A tyrosine in a loop is the landmark of this site on bacterial GTP pyrophosphokinase. It lies beside a stretch of helical surface where hydrophobic side chains mix with charged and polar ones, and the binder facing it is a helical miniprotein of 64 residues. All the structures and effects on binding described here come from computer prediction, with nothing measured.

Target sequence: MGKSLEKQLEQAIKLASIKHYGQKDKANKPYIFHLLHVMNNLDDLNAKIVGVLHDILEDTDITRNDLLNYGFSEEIVIAVEILTKPKNQKYMDYIENIKSNTIARKVKLIDLKHNIDLTRLSEISDKDLKRNIKYLEAYKRLNKY

Starting binder: MKKRKKLSIEELTDEEWVIEFLDEFASELAKFYLENGGNEKAFEEKYYELMEEIEKKVQKVAEQ

Predicted complex (target, then binder):
């Protein structure tokens, strides 16, 4: 019965804190801070849960079956899976696929907006600028009507 | 006897006792976030406070 959305949110924050421990973002900040920022900019509990979990399949050893065993709903797990880019998929095809899921789309827009913010970096490289161009294009595609 | 190498939690994450410390850490963080209405700066300060505590506990056990 750990299926209430409030309990799922608490579990999601806990799981992300454990599994992303020691990981850093491009600004050398704990990765969990990015995840909580994304969660904090979403209004509904399903989207918040997906927001804090959105990189867990990509950046940790957690599987979809693990997420189900932790008590996350199939709806949440599907959104997290859609947000996880397959290795061989082209980035813009991945972005197009995200449009099919309302929760994943909401999460990805916030994720991109946070990642586009170059003021978070102490130094800005050519690589950061190239990545930012890709992210701006992705944001425009997802934010389109 | 040479000075002991400082151990990082990343090197020890498979150990049962480290997993228990991480579980306490994560539970306190989740609770703090929910109780404080999503204040990101307060969360970041709490994160570093708890991270420092768990690093000290891990080092103490490793030195025994």

The binder's second helix runs along the target's Ile13, Lys14 and Ile18, and its third covers the target's Pro30, Ile32, Phe33 and Leu36. All three helices reach that tyrosine, Tyr21. Each round mutates the reference, meaning the best binder so far, and is compared with it.

Round 1 changes Ala26 to Tyr in the second helix, and scores far below the reference. The alanine sits against the target's Lys14 and Ile18. Tyrosine keeps both and adds Ser17, but the binder shifts, and although its Lys31 reaches the target's Glu10, its Phe25 and Glu55 let go of Tyr21. The likely explanation is that the ring needs more room than this spot offers.

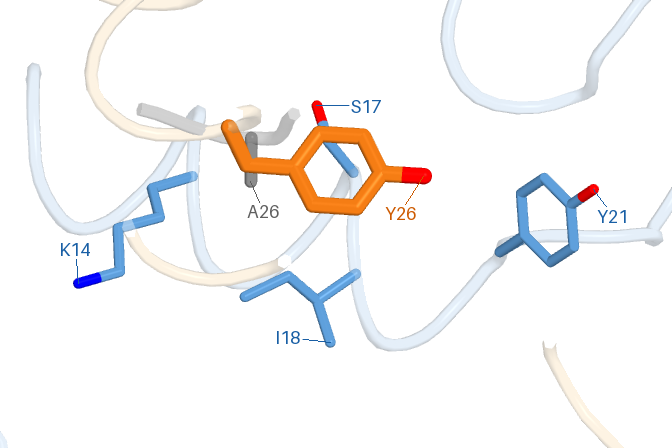
Ala26 to Tyr near the target's Lys14, Ser17, Ile18 and Tyr21, with the old side chain gray, the new one orange and target residues blue. These views use one predicted model apiece and draw its polar contacts as dashes; the text counts only contacts that most of the models share.

Round 2 combines Leu34 to Ile, Glu40 to Thr, Phe43 to Tyr and Glu44 to Pro, a set computed to be strongly unfavorable. No reliable binding position emerges. The original residues touch the target at Leu9 and Glu10, at His37 and Asn40, and across the patch around Phe33. Proline within a helix is a natural suspect, since it cannot donate a backbone hydrogen bond, but it is not tested alone.

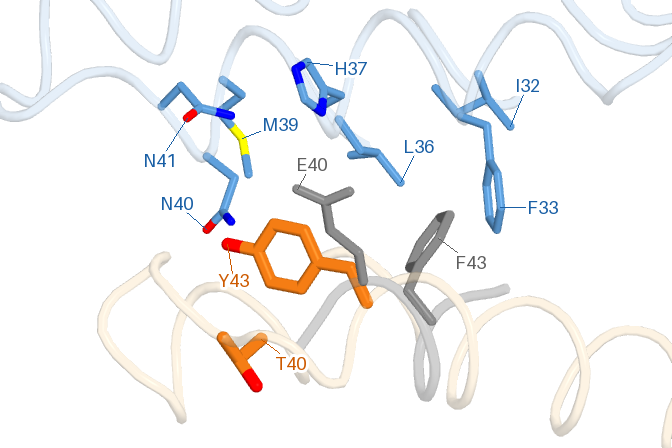
Phe43 to Tyr and Glu40 to Thr, with the target's Ile32, Phe33, Leu36, His37 and Asn40.

In round 3, Tyr33 to Glu scores about level with the reference. The second-helix tyrosine lies on the target's Ile13, Leu36, Met39 and Asn40, also hydrogen bonding to Asn40, whereas glutamate retains only Met39. The binder moves, and its Gly38 and Glu40 lose their bonds to Asn40 too. The contacts do not explain why this costs so little, and the mutation is not kept.

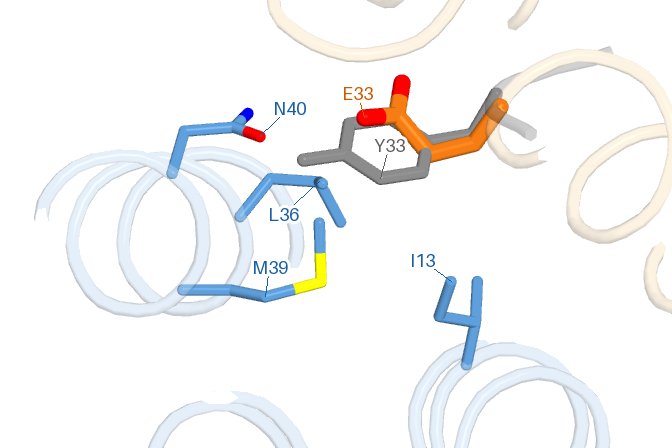
Tyr33 to Glu beside the target's Ile13, Leu36, Met39 and Asn40.

Tyr48 to Met, in round 4, is computed to be very unfavorable. From the third helix, the tyrosine rests on the target's Pro30 and Phe33, and methionine holds only Phe33. As the binder repositions, it also loses packing on the target's Tyr21, Ile32 and Leu36. Aromatic rings stack well on proline, so this one may provide a brace that a flexible chain cannot.

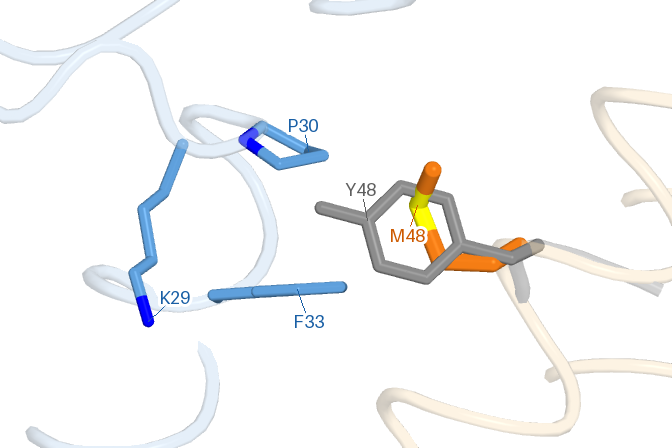
Tyr48 to Met with the target's Lys29, Pro30 and Phe33.

Round 5 brings Ala26 to Phe, Phe43 to Leu, Tyr47 to Val and Met51 to Leu, and lands far below the reference. The prediction cannot place this binder with confidence. It puts a ring at position 26 again, removes rings that cover the target's Ile32 and Phe33, and alters a contact with Tyr21. Crowding in one place and lost coverage in another could both contribute.

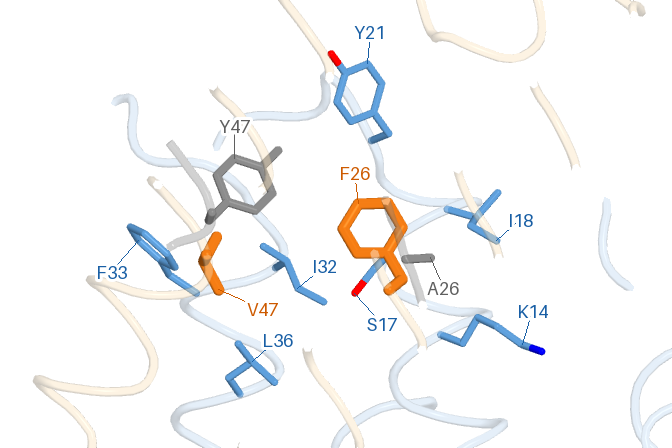
Ala26 to Phe and Tyr47 to Val, with target residues including Lys14, Ile18, Ile32 and Phe33.

Round 6 makes the single mutation Glu40 to Ile, which scores below the reference. This third-helix glutamate hydrogen bonds to the target's His37 and Asn40. Isoleucine touches both, along with Leu36, in a shifted arrangement, but its side chain cannot hydrogen bond. These polar neighbors seem to need more than hydrophobic contact.

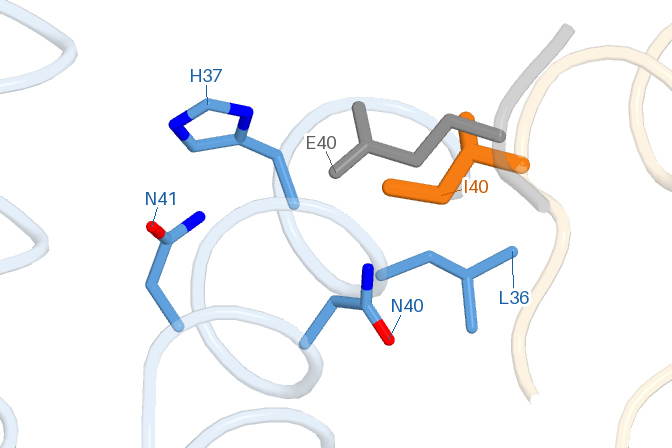
Glu40 to Ile next to the target's Leu36, His37, Asn40 and Asn41.

For round 7, Glu10 to Asp, Leu29 to Ala, Gly38 to Lys and Phe43 to Tyr are together computed to be highly unfavorable. The aspartate gains contact with the target's Tyr21, but the alanine gives up a marginal touch on Ser17. The loop lysine loses glycine's backbone bond to Asn40, and the new tyrosine only grazes Asn40, having left Ile32, Phe33 and Leu36. The binder's Phe25 and Tyr33 lose contacts too, so the damage is widespread and has no single clear cause.

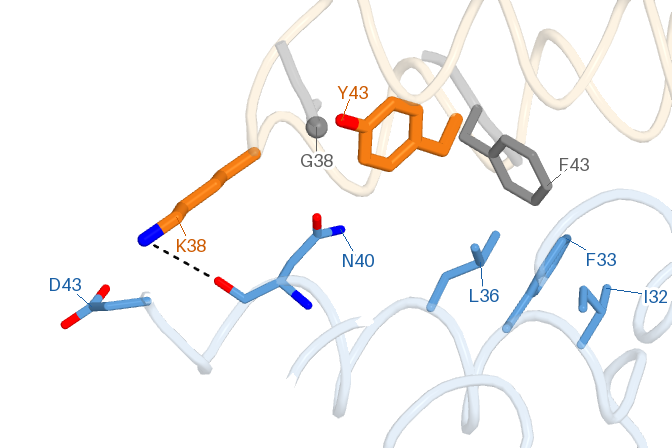
Phe43 to Tyr and Gly38 to Lys, with the target's Ile32, Phe33, Leu36, Asn40 and Asp43.

Round 8, with Ile9 to Tyr, Leu29 to Tyr, Tyr33 to Asn and Glu44 to Lys, scores well below the reference and gives no dependable complex. Bulky rings replace side chains by the target's Tyr21 and Ser17, the ring over Ile13 is removed, and the charge next to the target's Phe33 is reversed. Their effects cannot be separated.

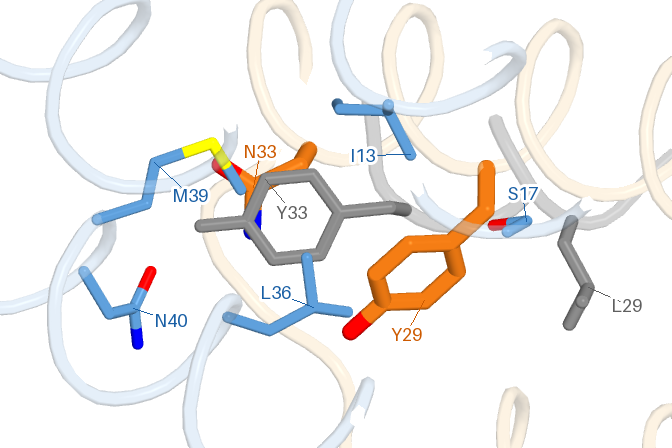
Tyr33 to Asn and Leu29 to Tyr, overlaid on the reference's pose near the target's Ile13, Ser17, Leu36, Met39 and Asn40.

In round 9 the mutations are Ile9 to Val, Ala30 to Gln, Tyr47 to Phe and Met51 to Trp, and the computed effect is strongly unfavorable. The binder's placement is again uncertain. Originally, positions 9 and 51 both touch the target's Tyr21, position 30 meets Ile13 and Lys14, and position 47 covers Pro30, Ile32 and Phe33. Tryptophan might crowd Tyr21, though that is only a guess.

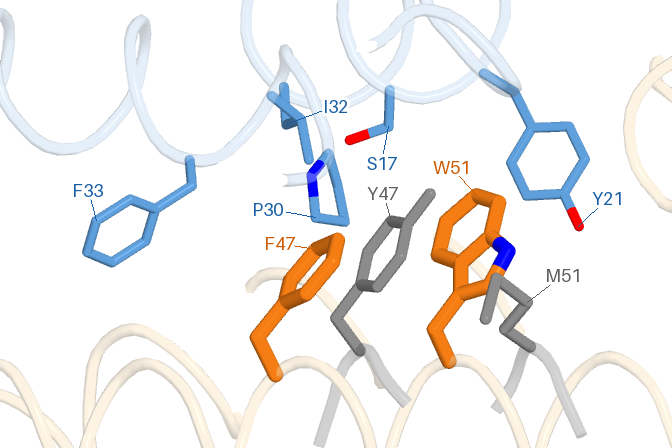
Tyr47 to Phe and Met51 to Trp, with the target's Ser17, Tyr21, Pro30, Ile32 and Phe33.

Phe43 to His alone, in round 10, is computed to be unfavorable. Phenylalanine nestles against the target's Ile32, Phe33 and Leu36, while histidine finds no lasting contact. The binder's Phe25 also leaves Tyr21, and its Glu40 loses the bond to the target's Asn40. A smaller, polar ring is presumably a poor match for this oily patch.

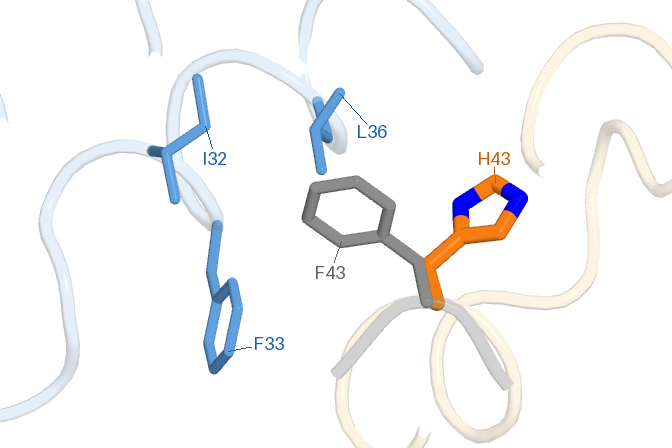
Phe43 to His facing the target's Ile32, Phe33 and Leu36.

Round 11 tries Leu29 to Val, Tyr33 to Lys, Glu40 to Lys and Tyr48 to Met, scoring far below the reference. No trustworthy pose is found. Lysines replace residues that hydrogen bond to the target's Asn40, and the ring on Pro30 is gone. The methionine is already very costly by itself, so this says little about the lysines.

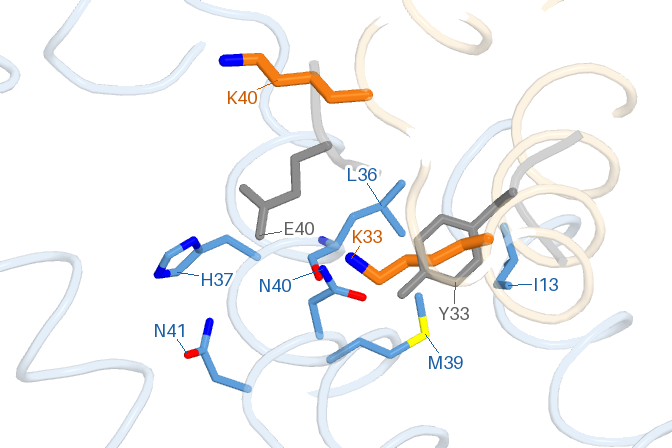
Tyr33 to Lys and Glu40 to Lys, superimposed on the reference's pose near the target's Ile13, Leu36, His37, Met39 and Asn40.

With Ser27 to Tyr, Tyr33 to Ala, Glu40 to Ala and Glu44 to Leu, round 12 is computed to be heavily unfavorable. The model settles on no convincing arrangement. These mutations remove the side chains that hydrogen bond to the target's Lys14, His37 and Asn40 and change a contact with its Phe33, plausibly too much to alter at once.

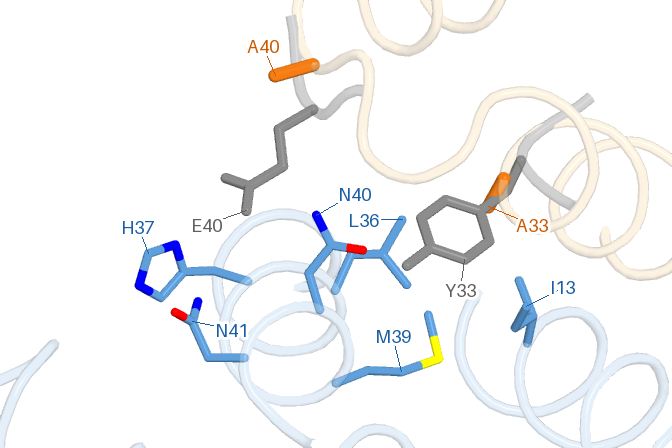
Tyr33 to Ala and Glu40 to Ala, placed on the reference's pose by the target's Ile13, Leu36, His37, Met39 and Asn40.

Round 13 changes Ala30 to Met and scores much the same as the reference. The alanine, on the second helix, touches the target's Ile13 and Lys14. Methionine trades Lys14 for Glu10, while the binder's Leu34 comes away from Leu9. The longer chain appears to fit without adding anything, so alanine stays.

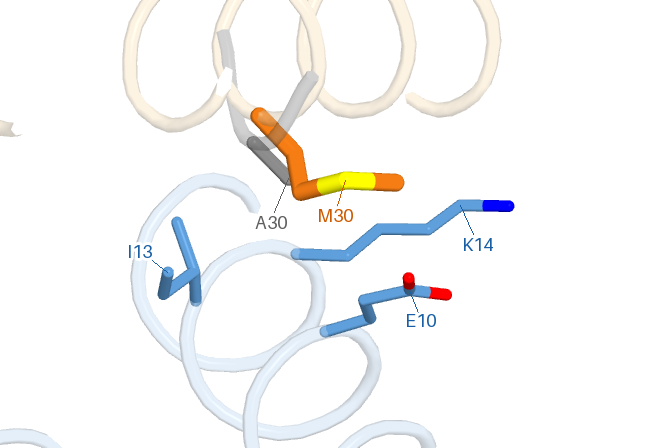
Ala30 to Met beside the target's Glu10, Ile13 and Lys14.

Round 14 takes Ala26 to Gly, and is computed to be favorable. Where alanine presses on the target's Lys14 and Ile18, glycine only brushes them and Ser17. In exchange, the binder's Phe25 gains the target's Ser17 and its Ala30 gains Glu10. Glycine usually costs helix stability, but here removing a methyl group may let the helices sit closer, consistent with the result for tyrosine. This becomes the reference.

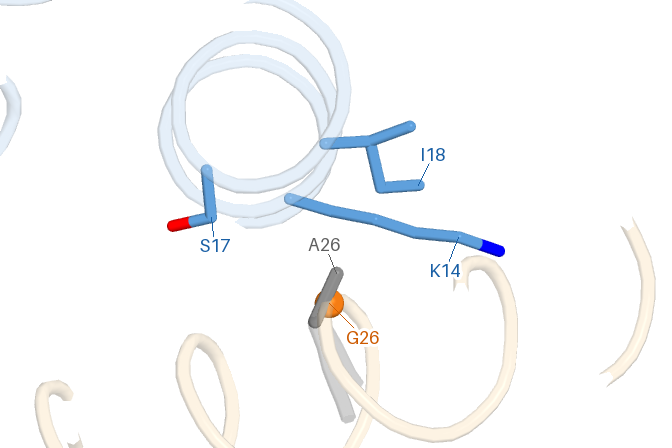
Ala26 to Gly opposite the target's Lys14, Ser17 and Ile18.

In round 15, Ile54 to Tyr scores far below the new reference. The third-helix isoleucine makes only glancing contact with the target's Tyr21, yet the variant cannot be confidently positioned. So light a contact does not explain the loss, though a large ring might disturb the loop or the binder's own packing.

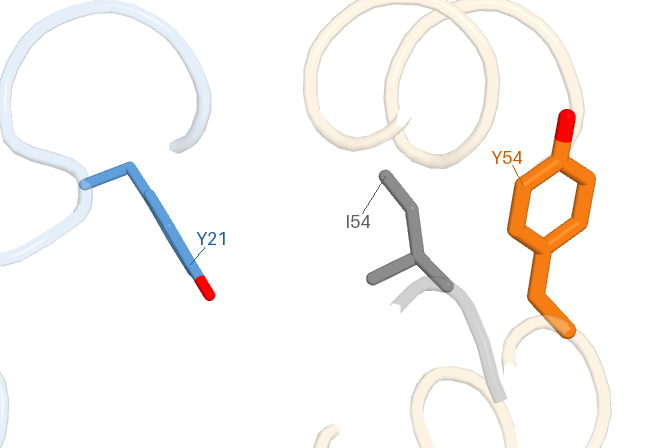
Ile54 to Tyr near the target's Tyr21.

Round 16 groups Leu22 to Val, Phe25 to Trp, Ser27 to Asn and Phe43 to Ile, and proves very unfavorable in the computation. Valine moves from the target's Tyr21 to Ile18, tryptophan keeps Ser17 but loses Tyr21, and asparagine preserves the bond to Lys14. Isoleucine leaves the target's Ile32 and Phe33, just skimming Leu36 and Asn40. The binder's Glu55 also stops bonding to Tyr21, and its Glu40 stops packing on His37. Both the loop tyrosine and the hydrophobic patch end up less covered, which probably accounts for the drop.

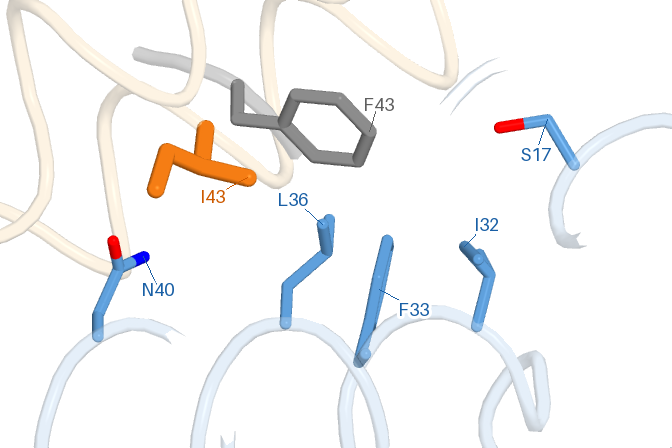
Phe43 to Ile with the target's Ser17, Ile32, Phe33, Leu36 and Asn40.

Round 17 introduces Tyr33 to Phe, Gly38 to Met, Glu40 to Gln and Met51 to Ser, and scores above the reference. Phenylalanine gives up tyrosine's contact and bond with the target's Asn40, but lies on Leu36 as well as Ile13 and Met39. Methionine keeps the loop's backbone bond to Asn40. Glutamine, which can donate hydrogen bonds as well as accept them, bonds to the backbone of the target's Phe33 and to His37, and packs against Leu36 and His37.

Serine, meanwhile, replaces methionine's packing on Tyr21 with a hydrogen bond. The binder's Ser27 and Leu34 also gain packing on the target's Lys14 and Ile13, respectively. No one mutation can be credited, and all four pass into the reference.

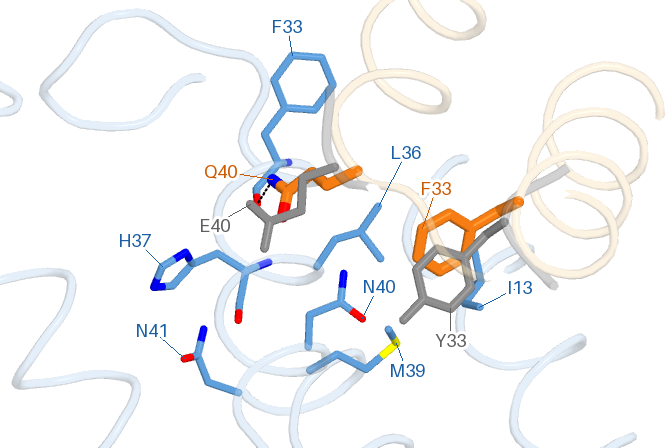
Tyr33 to Phe and Glu40 to Gln, with the target's Ile13, Phe33, Leu36, His37, Met39 and Asn40.

Ala30 to Ile, in round 18, is computed to be roughly neutral. Both residues touch the target's Glu10, Ile13 and Lys14. The binder's Gln40 gains a bond to the target's Asn40, but its Met38 loses one, and the added packing from Ser27 and Leu34 disappears. As with methionine, extra bulk seems only to rearrange contacts, and alanine is retained.

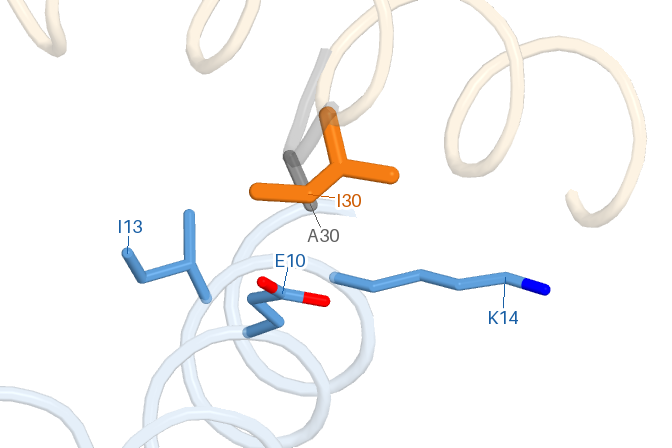
Ala30 to Ile against the target's Glu10, Ile13 and Lys14.

The best design is therefore the one from round 17, carrying Ala26 to Gly, Tyr33 to Phe, Gly38 to Met, Glu40 to Gln and Met51 to Ser. It scores far above the starting binder, and its interface is predicted with confidence.

Final binder: MKKRKKLSIEELTDEEWVIEFLDEFGSELAKFFLENGMNQKAFEEKYYELSEEIEKKVQKVAEQ

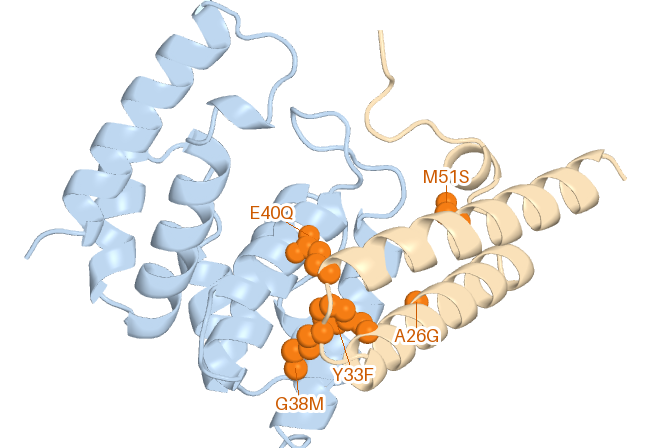
The final complex, with the target pale blue, the binder pale orange and the side chains that differ from the start as orange spheres.

For this target, the predictions favor aromatic coverage of the Pro30, Ile32, Phe33 and Leu36 patch, supplied by the binder's Phe43, Tyr47 and Tyr48. Single mutations support keeping the rings at 43 and 48, while 47 is only changed in groups. Around the target's Tyr21, the best model has hydrophobic packing from the binder's Ile9, Leu22, Phe25 and Tyr47, with hydrogen bonds from Ser51 and Glu55.

They also favor glycine at binder position 26 and a hydrogen-bonding side chain, such as glutamine, at 40, facing the target's His37. The binder's Asp23 and Ser27 provide a salt bridge and a hydrogen bond to the target's Lys14. Positions 30 and 33 look more forgiving, with alanine and phenylalanine serving in the best design. On these predictions, avoid tyrosine at 26 or 54, isoleucine at 40, histidine at 43 and methionine at 48.